User: My target is a bacterial DUF6036 domain-containing protein, possibly just one domain of it.

Target sequence: MRTRNPSLPADFVDLLAAFADADVRYLVVGGYAVGFHDRPRTTKDLDLFLDADRENMRRACDALRMFGVPESIVVDLDAATPEEIVWLGVPPLRVDFLQSMKGASFGDAWERRVVAEWEGVSVNIVSLDDLIEAKRAAGRPQDLVDMQNLERARLLRGG

Starting 64-residue minibinder: RLVYAEDPELGPLKAADGEPVPARRFRIVDDDDNDDPDTVTVRYVSRRTGETVTQRVPYEDVSF

The predicted pose of the binder on its target:
Amino acid sequence: MRTRNPSLPADFVDLLAAFADADVRYLVVGGYAVGFHDRPRTTKDLDLFLDADRENMRRACDALRMFGVPESIVVDLDAATPEEIVWLGVPPLRVDFLQSMKGASFGDAWERRVVAEWEGVSVNIVSLDDLIEAKRAAGRPQDLVDMQNLERARLLRGG
Amino acid sequence: RLVYAEDPELGPLKAADGEPVPARRFRIVDDDDNDDPDTVTVRYVSRRTGETVTQRVPYEDVSF
């Protein structure tokens, strides 16, 4: 058993709970997903891959408004193209919203997702296989290090 | 508490030289000329000038 409940900033927990309450479809990707599948590590950002479906984006934007996010930022998210990343907050409490991921469509990644409980909130996490493929496709040296570590983690689960 | 930076010069992205990147939205682009593993090339519309900018930012500031 390699999975852990990470220690998250309370604001991240509250955001994930707000999305759960609003039935927003998202997948945790990036550093927190790497930490979930490999081993915990320090990361500054919460990276959320959103279903770009217009109804889901409406739910996400409404949830952010109720959370207290300024309208100018919500409008930026609503107007963003699938290739654009929209950020919220400032380090060390930064959230990144993506509408695309290399290697998988949202719908396929959603069906393969891992559901975990973090701080009492049910969270949706990208699968190990999809995360490996995203890192391979991104291809920068640091991505390939993550990929290799995730591949090792996958092998150990199979062994 | 999660802090909301509405001033575009207070965004979370910094250029490699530490200068603020005035963007709320950005895309990561391929840059075959970038051989620095510590940076990623991004494209955005500057909130300061309205112009499309392509520049390098530290890898740790751009996650996926």

Where does the binder sit?

Expert: It lies along the target's I85–L88 strand and the following loop, reaching helix residues such as D11, D76 and D143. Every binding effect described here comes from a computed assessment of the interface, and neither structures nor outcomes are measured.

User: What does the binder swap R25D do?

Expert: Predicted binding is far weaker. R25, in the binder's first strand, lies against target D76, A79, A80 and V86 and forms a salt bridge with E84. Aspartate is shorter and probably repelled by this acidic patch, though the mutant cannot be placed reliably.

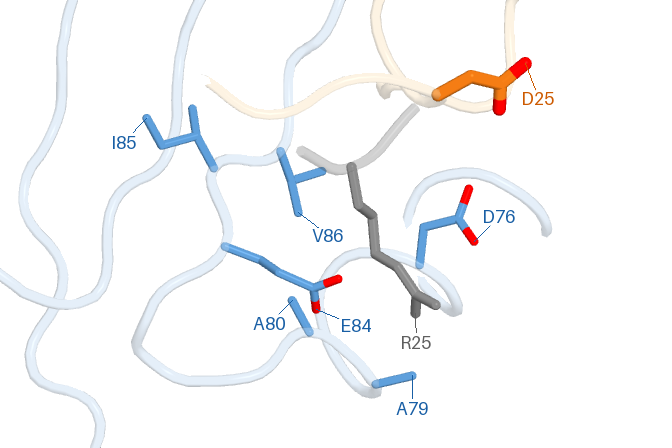
R25D overlaid on the earlier pose near target D76, A79, A80 and E84–V86, with the old side chain gray, the new orange and target residues blue. Throughout, dashed lines are the polar contacts of just the one model drawn; some don't hold up in repeat predictions, and the text doesn't count them.

User: And I28F, further along that strand?

Expert: Computed binding is essentially unchanged. Both side chains touch target I85, so the ring seems to add little. The start remains the working design.

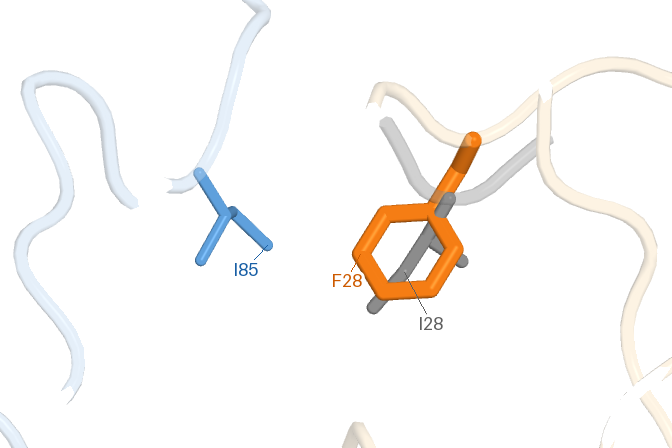
I28F beside target I85.

User: What about V40Y, in the second strand?

Expert: It ranks about the same and is not kept. Tyrosine preserves valine's contact with target R140 and adds a hydrogen bond to D143, which may only repay the cost of displacing water.

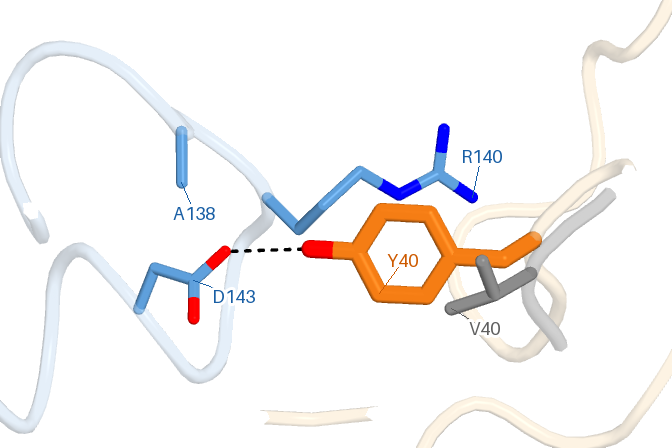
V40Y with target A138, R140 and D143.

User: How does the loop swap P37L fare?

Expert: It is predicted to be harmless, with no gain to carry forward. Leucine rests against target P141 as proline does, while its backbone hydrogen bond moves from Q142 to R140, apparently an even trade.

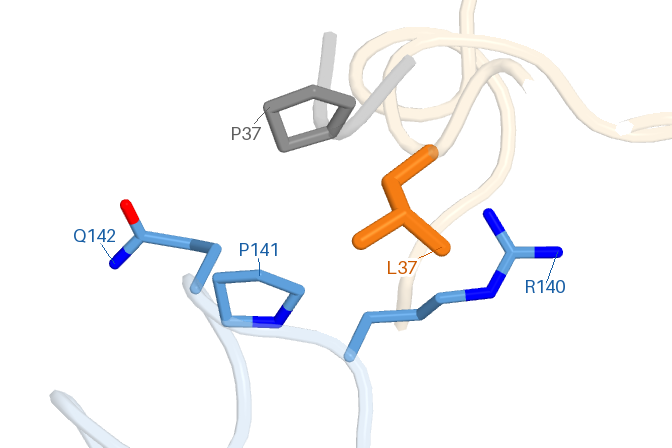
P37L with target R140, P141 and Q142.

User: What happens with V3Y, near the binder's N-terminus?

Expert: The modelled interaction gets much stronger. Like valine, tyrosine touches target V90, but the two backbones now also share a hydrogen bond. Binder P8, P12 and R24 gain contacts with target W87, P91 and V86 respectively, although R24 loses its salt bridge to D76. The larger residue may help seat the whole loop. This mutant becomes the working design.

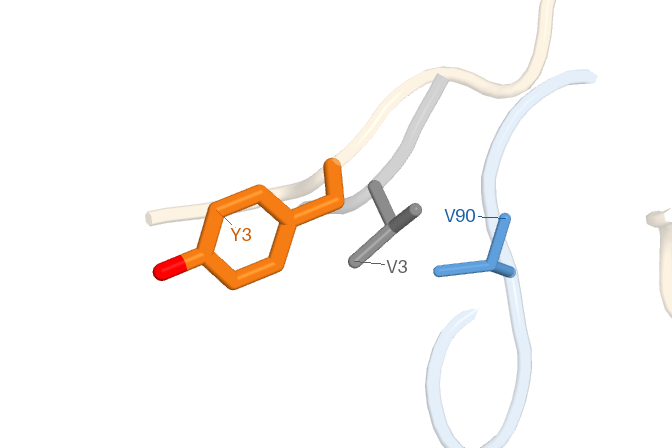
V3Y beside target V90.

User: And R24V on that background?

Expert: Computed binding goes down sharply. Just before the first strand, arginine stretches across target I73, D76, V86 and W87. Valine retains only the backbone pairing with W87, suggesting that the long side chain's reach matters.

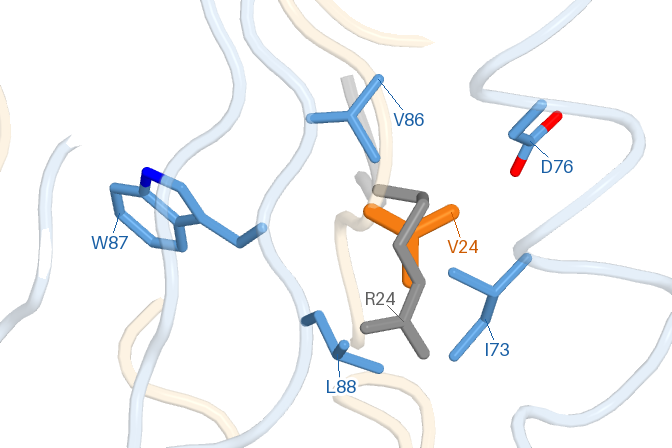
R24V with target I73, D76 and V86–L88.

User: What does A5W do in the N-terminal loop?

Expert: This mutant ranks far worse. Alanine only grazes target I73, G89 and V90, whereas tryptophan presses against G89 and L93. However, binder E6, P8 and R24 lose contacts with target P70, W87 and V86, so the bulk probably shifts the binder.

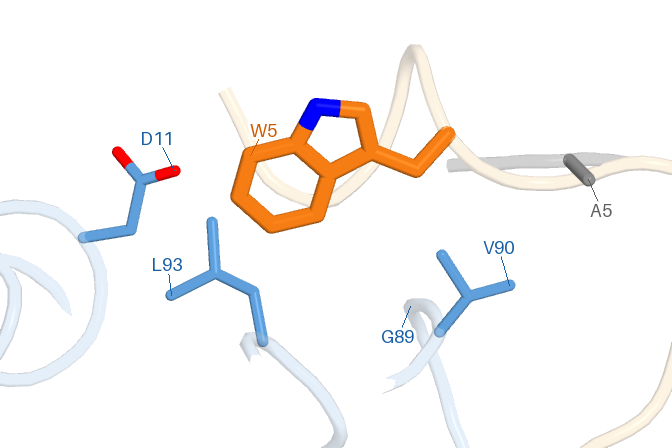
A5W with target D11, G89, V90 and L93, the old binder overlaid on the new pose.

User: How about P8V, in the same loop?

Expert: Predicted binding is much weaker. Proline's contact with target W87 gives way to a valine contact with V90, and binder Y3 loses its backbone bond to V90. Proline restricts the backbone and may hold this loop in a useful shape.

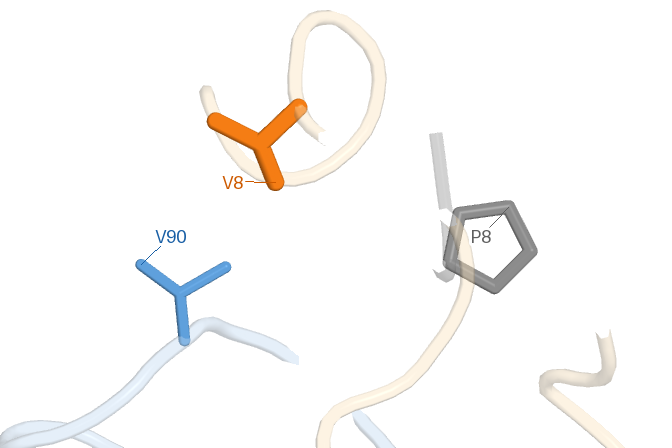
P8V beside target V90, the old binder overlaid on the new pose.

User: And A23I, in the loop leading into the first strand?

Expert: It is predicted to be very harmful. Alanine's backbone hydrogen-bonds to target W87, which isoleucine scarcely reaches. Binder P8 and P12 also lose contacts with target W87 and P91. A branched side chain may disturb the local backbone.

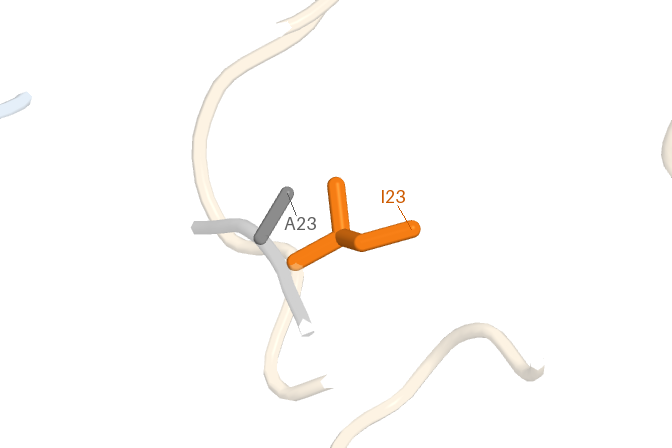
A23I, with no target residue close enough to draw.

User: What comes of F26Y, in the first strand?

Expert: The modelled interaction gets far weaker. Both residues pair with the backbone of target I85 and lie against I85 and W87, and tyrosine adds a hydrogen bond to R94. Yet binder Y3, P8 and R24 each lose an interaction, so accommodating the hydroxyl may cost more than its bond returns.

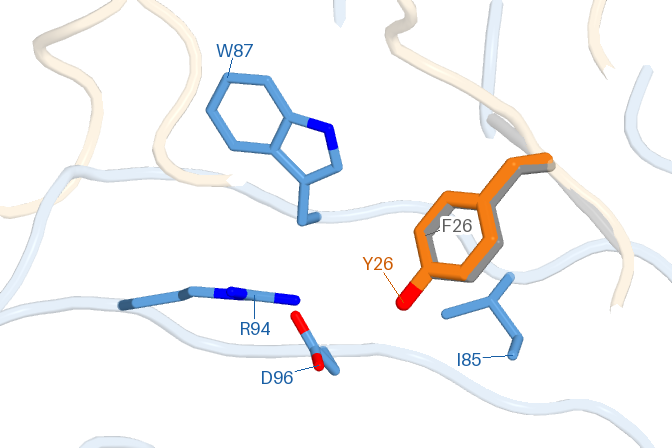
F26Y with target I85, W87, R94 and D96.

User: What about Y59W, in the C-terminal loop?

Expert: Computed binding goes down a long way. Tryptophan still meets target R140, Q142 and D143 and hydrogen-bonds to D143, but lacks tyrosine's bond to that residue's backbone. Contacts with target V86, W87 and P91 are lost elsewhere. Tyrosine's hydroxyl seems better placed for this polar patch.

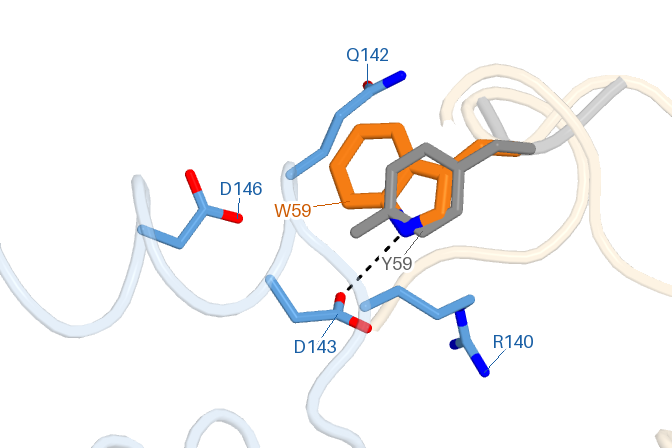
Y59W with target R140, Q142, D143 and D146.

User: And R1W, at the start of the chain?

Expert: Predicted binding holds about level. A backbone hydrogen bond to target D11 is exchanged for contact with F67, perhaps easily because chain ends are flexible. The working design keeps R1.

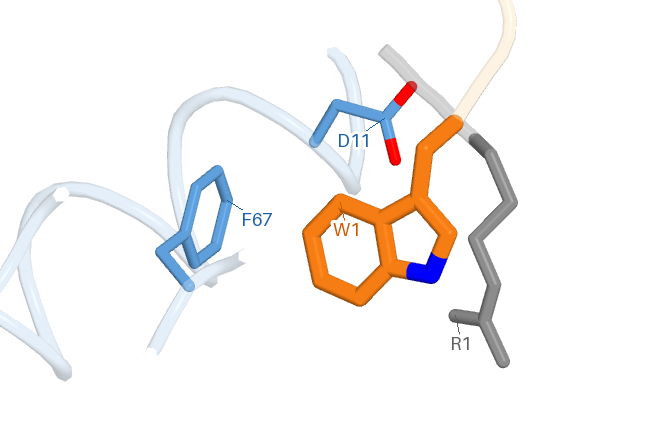
R1W with target D11 and F67.

User: What does the loop swap L10E do?

Expert: Computed binding goes up. Leucine only brushes target V90 and P91, and glutamate just skims V90. Binder R25 gains contact with target D76, while Y3 loses its backbone bond to V90. These contacts don't explain the gain, though a charged residue may suit a position at the interface's edge. E10 joins Y3 in the working design.

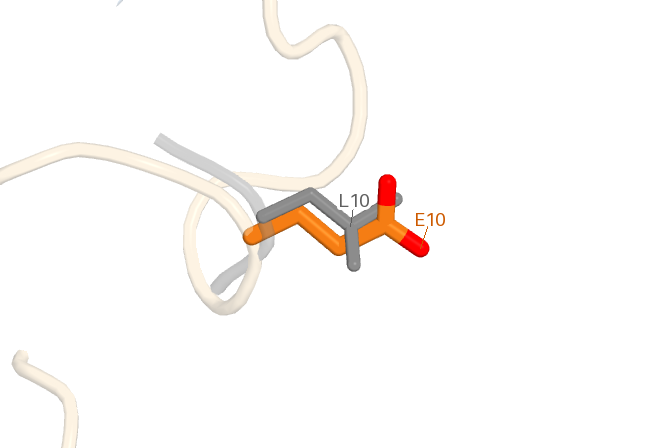
L10E, with no target residue near enough to show.

User: How does Y4F, in the N-terminal loop, compare with that?

Expert: It ranks about equally, so Y4 stays. Either ring sits against target G68, V69, P70 and L88, with a backbone bond to G89, and phenylalanine also reaches F67. The hydroxyl appears dispensable on this largely nonpolar surface.

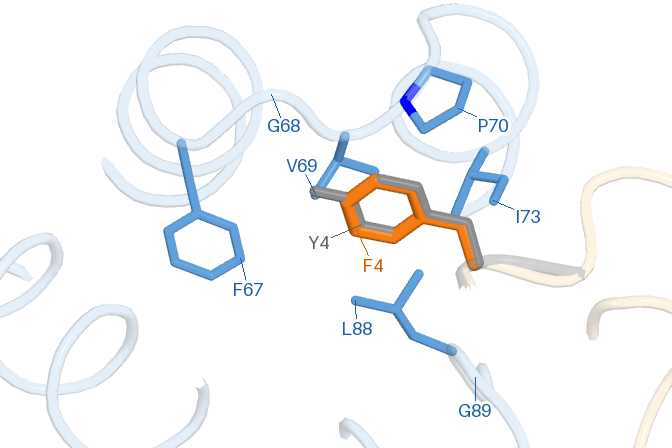
Y4F with target F67–P70, I73, L88 and G89.

User: And L13K, further along the loop?

Expert: Predicted binding is far weaker. Leucine lies against target W87, and lysine would put a charge beside that ring, probably spoiling a hydrophobic contact. The mutant's placement is too uncertain to describe new contacts.

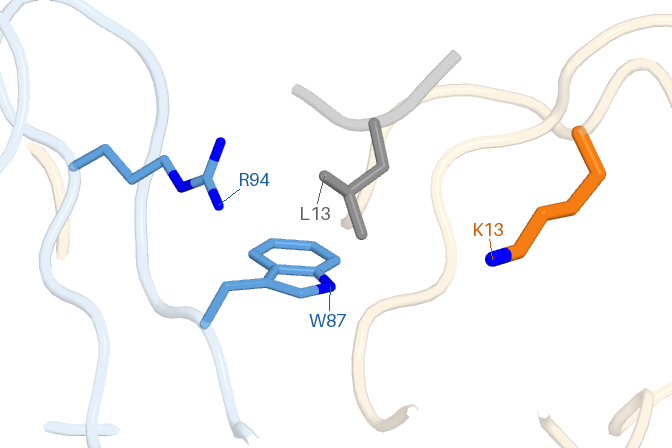
L13K overlaid on the earlier pose, with target W87 and R94.

User: What about its neighbour, P12L?

Expert: That swap is predicted to be strongly harmful. Proline touches target W87, V90, P91 and R94. Leucine trades W87 for L93, and binder R24 also stops resting against W87. The compact proline ring seems to fit this spot better.

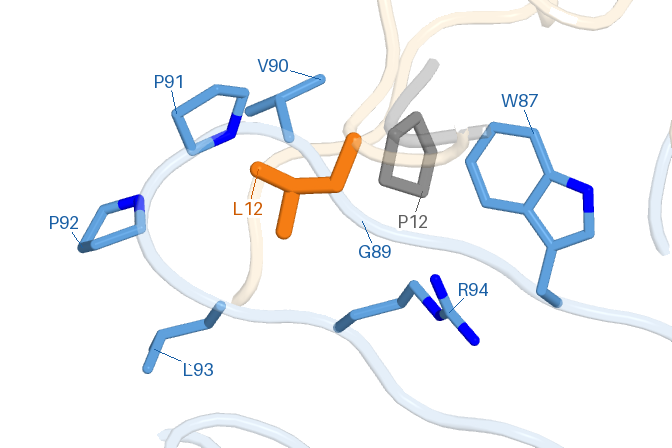
P12L with target W87 and G89–R94.

User: Which design comes out best overall?

Expert: The one carrying V3Y and L10E. It ranks far better than the start, and its interface is predicted with confidence.

Final sequence: RLYYAEDPEEGPLKAADGEPVPARRFRIVDDDDNDDPDTVTVRYVSRRTGETVTQRVPYEDVSF

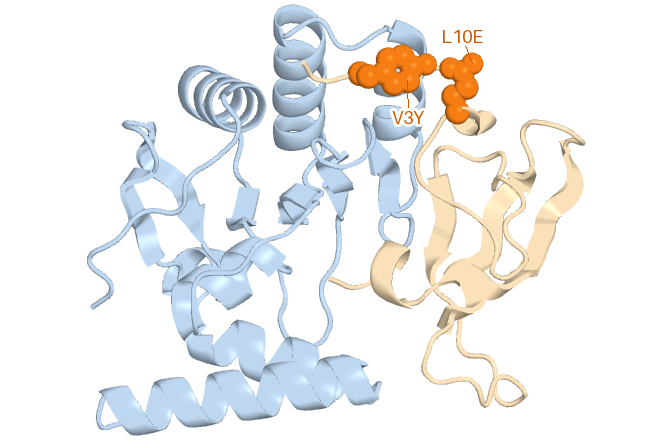
The final complex, with the target pale blue, the binder pale orange and the V3Y and L10E side chains as orange spheres.

User: So what does this target want from a binder?

Expert: The predictions favor surrounding target W87 with nonpolar binder residues: prolines at 8 and 12, leucine at 13 and phenylalanine at 26, with a small alanine at 23. They favor long, positive arginines at 24 and 25 near target D76 and E84. Tyrosine is preferred at 3, against target V90, and at 59, against D143. Either tyrosine or phenylalanine serves at 4, and glutamate outranks leucine at 10.

Binder positions 1, 28, 37 and 40 accept the larger residues tried, without predicted benefit. The predictions argue against bulk at 5 or 23, valine at 24, an acid at 25, lysine at 13, a hydroxyl at 26, tryptophan at 59 and replacing P8 or P12. A new contact appears to be worth little if it unsettles the fit around target W87.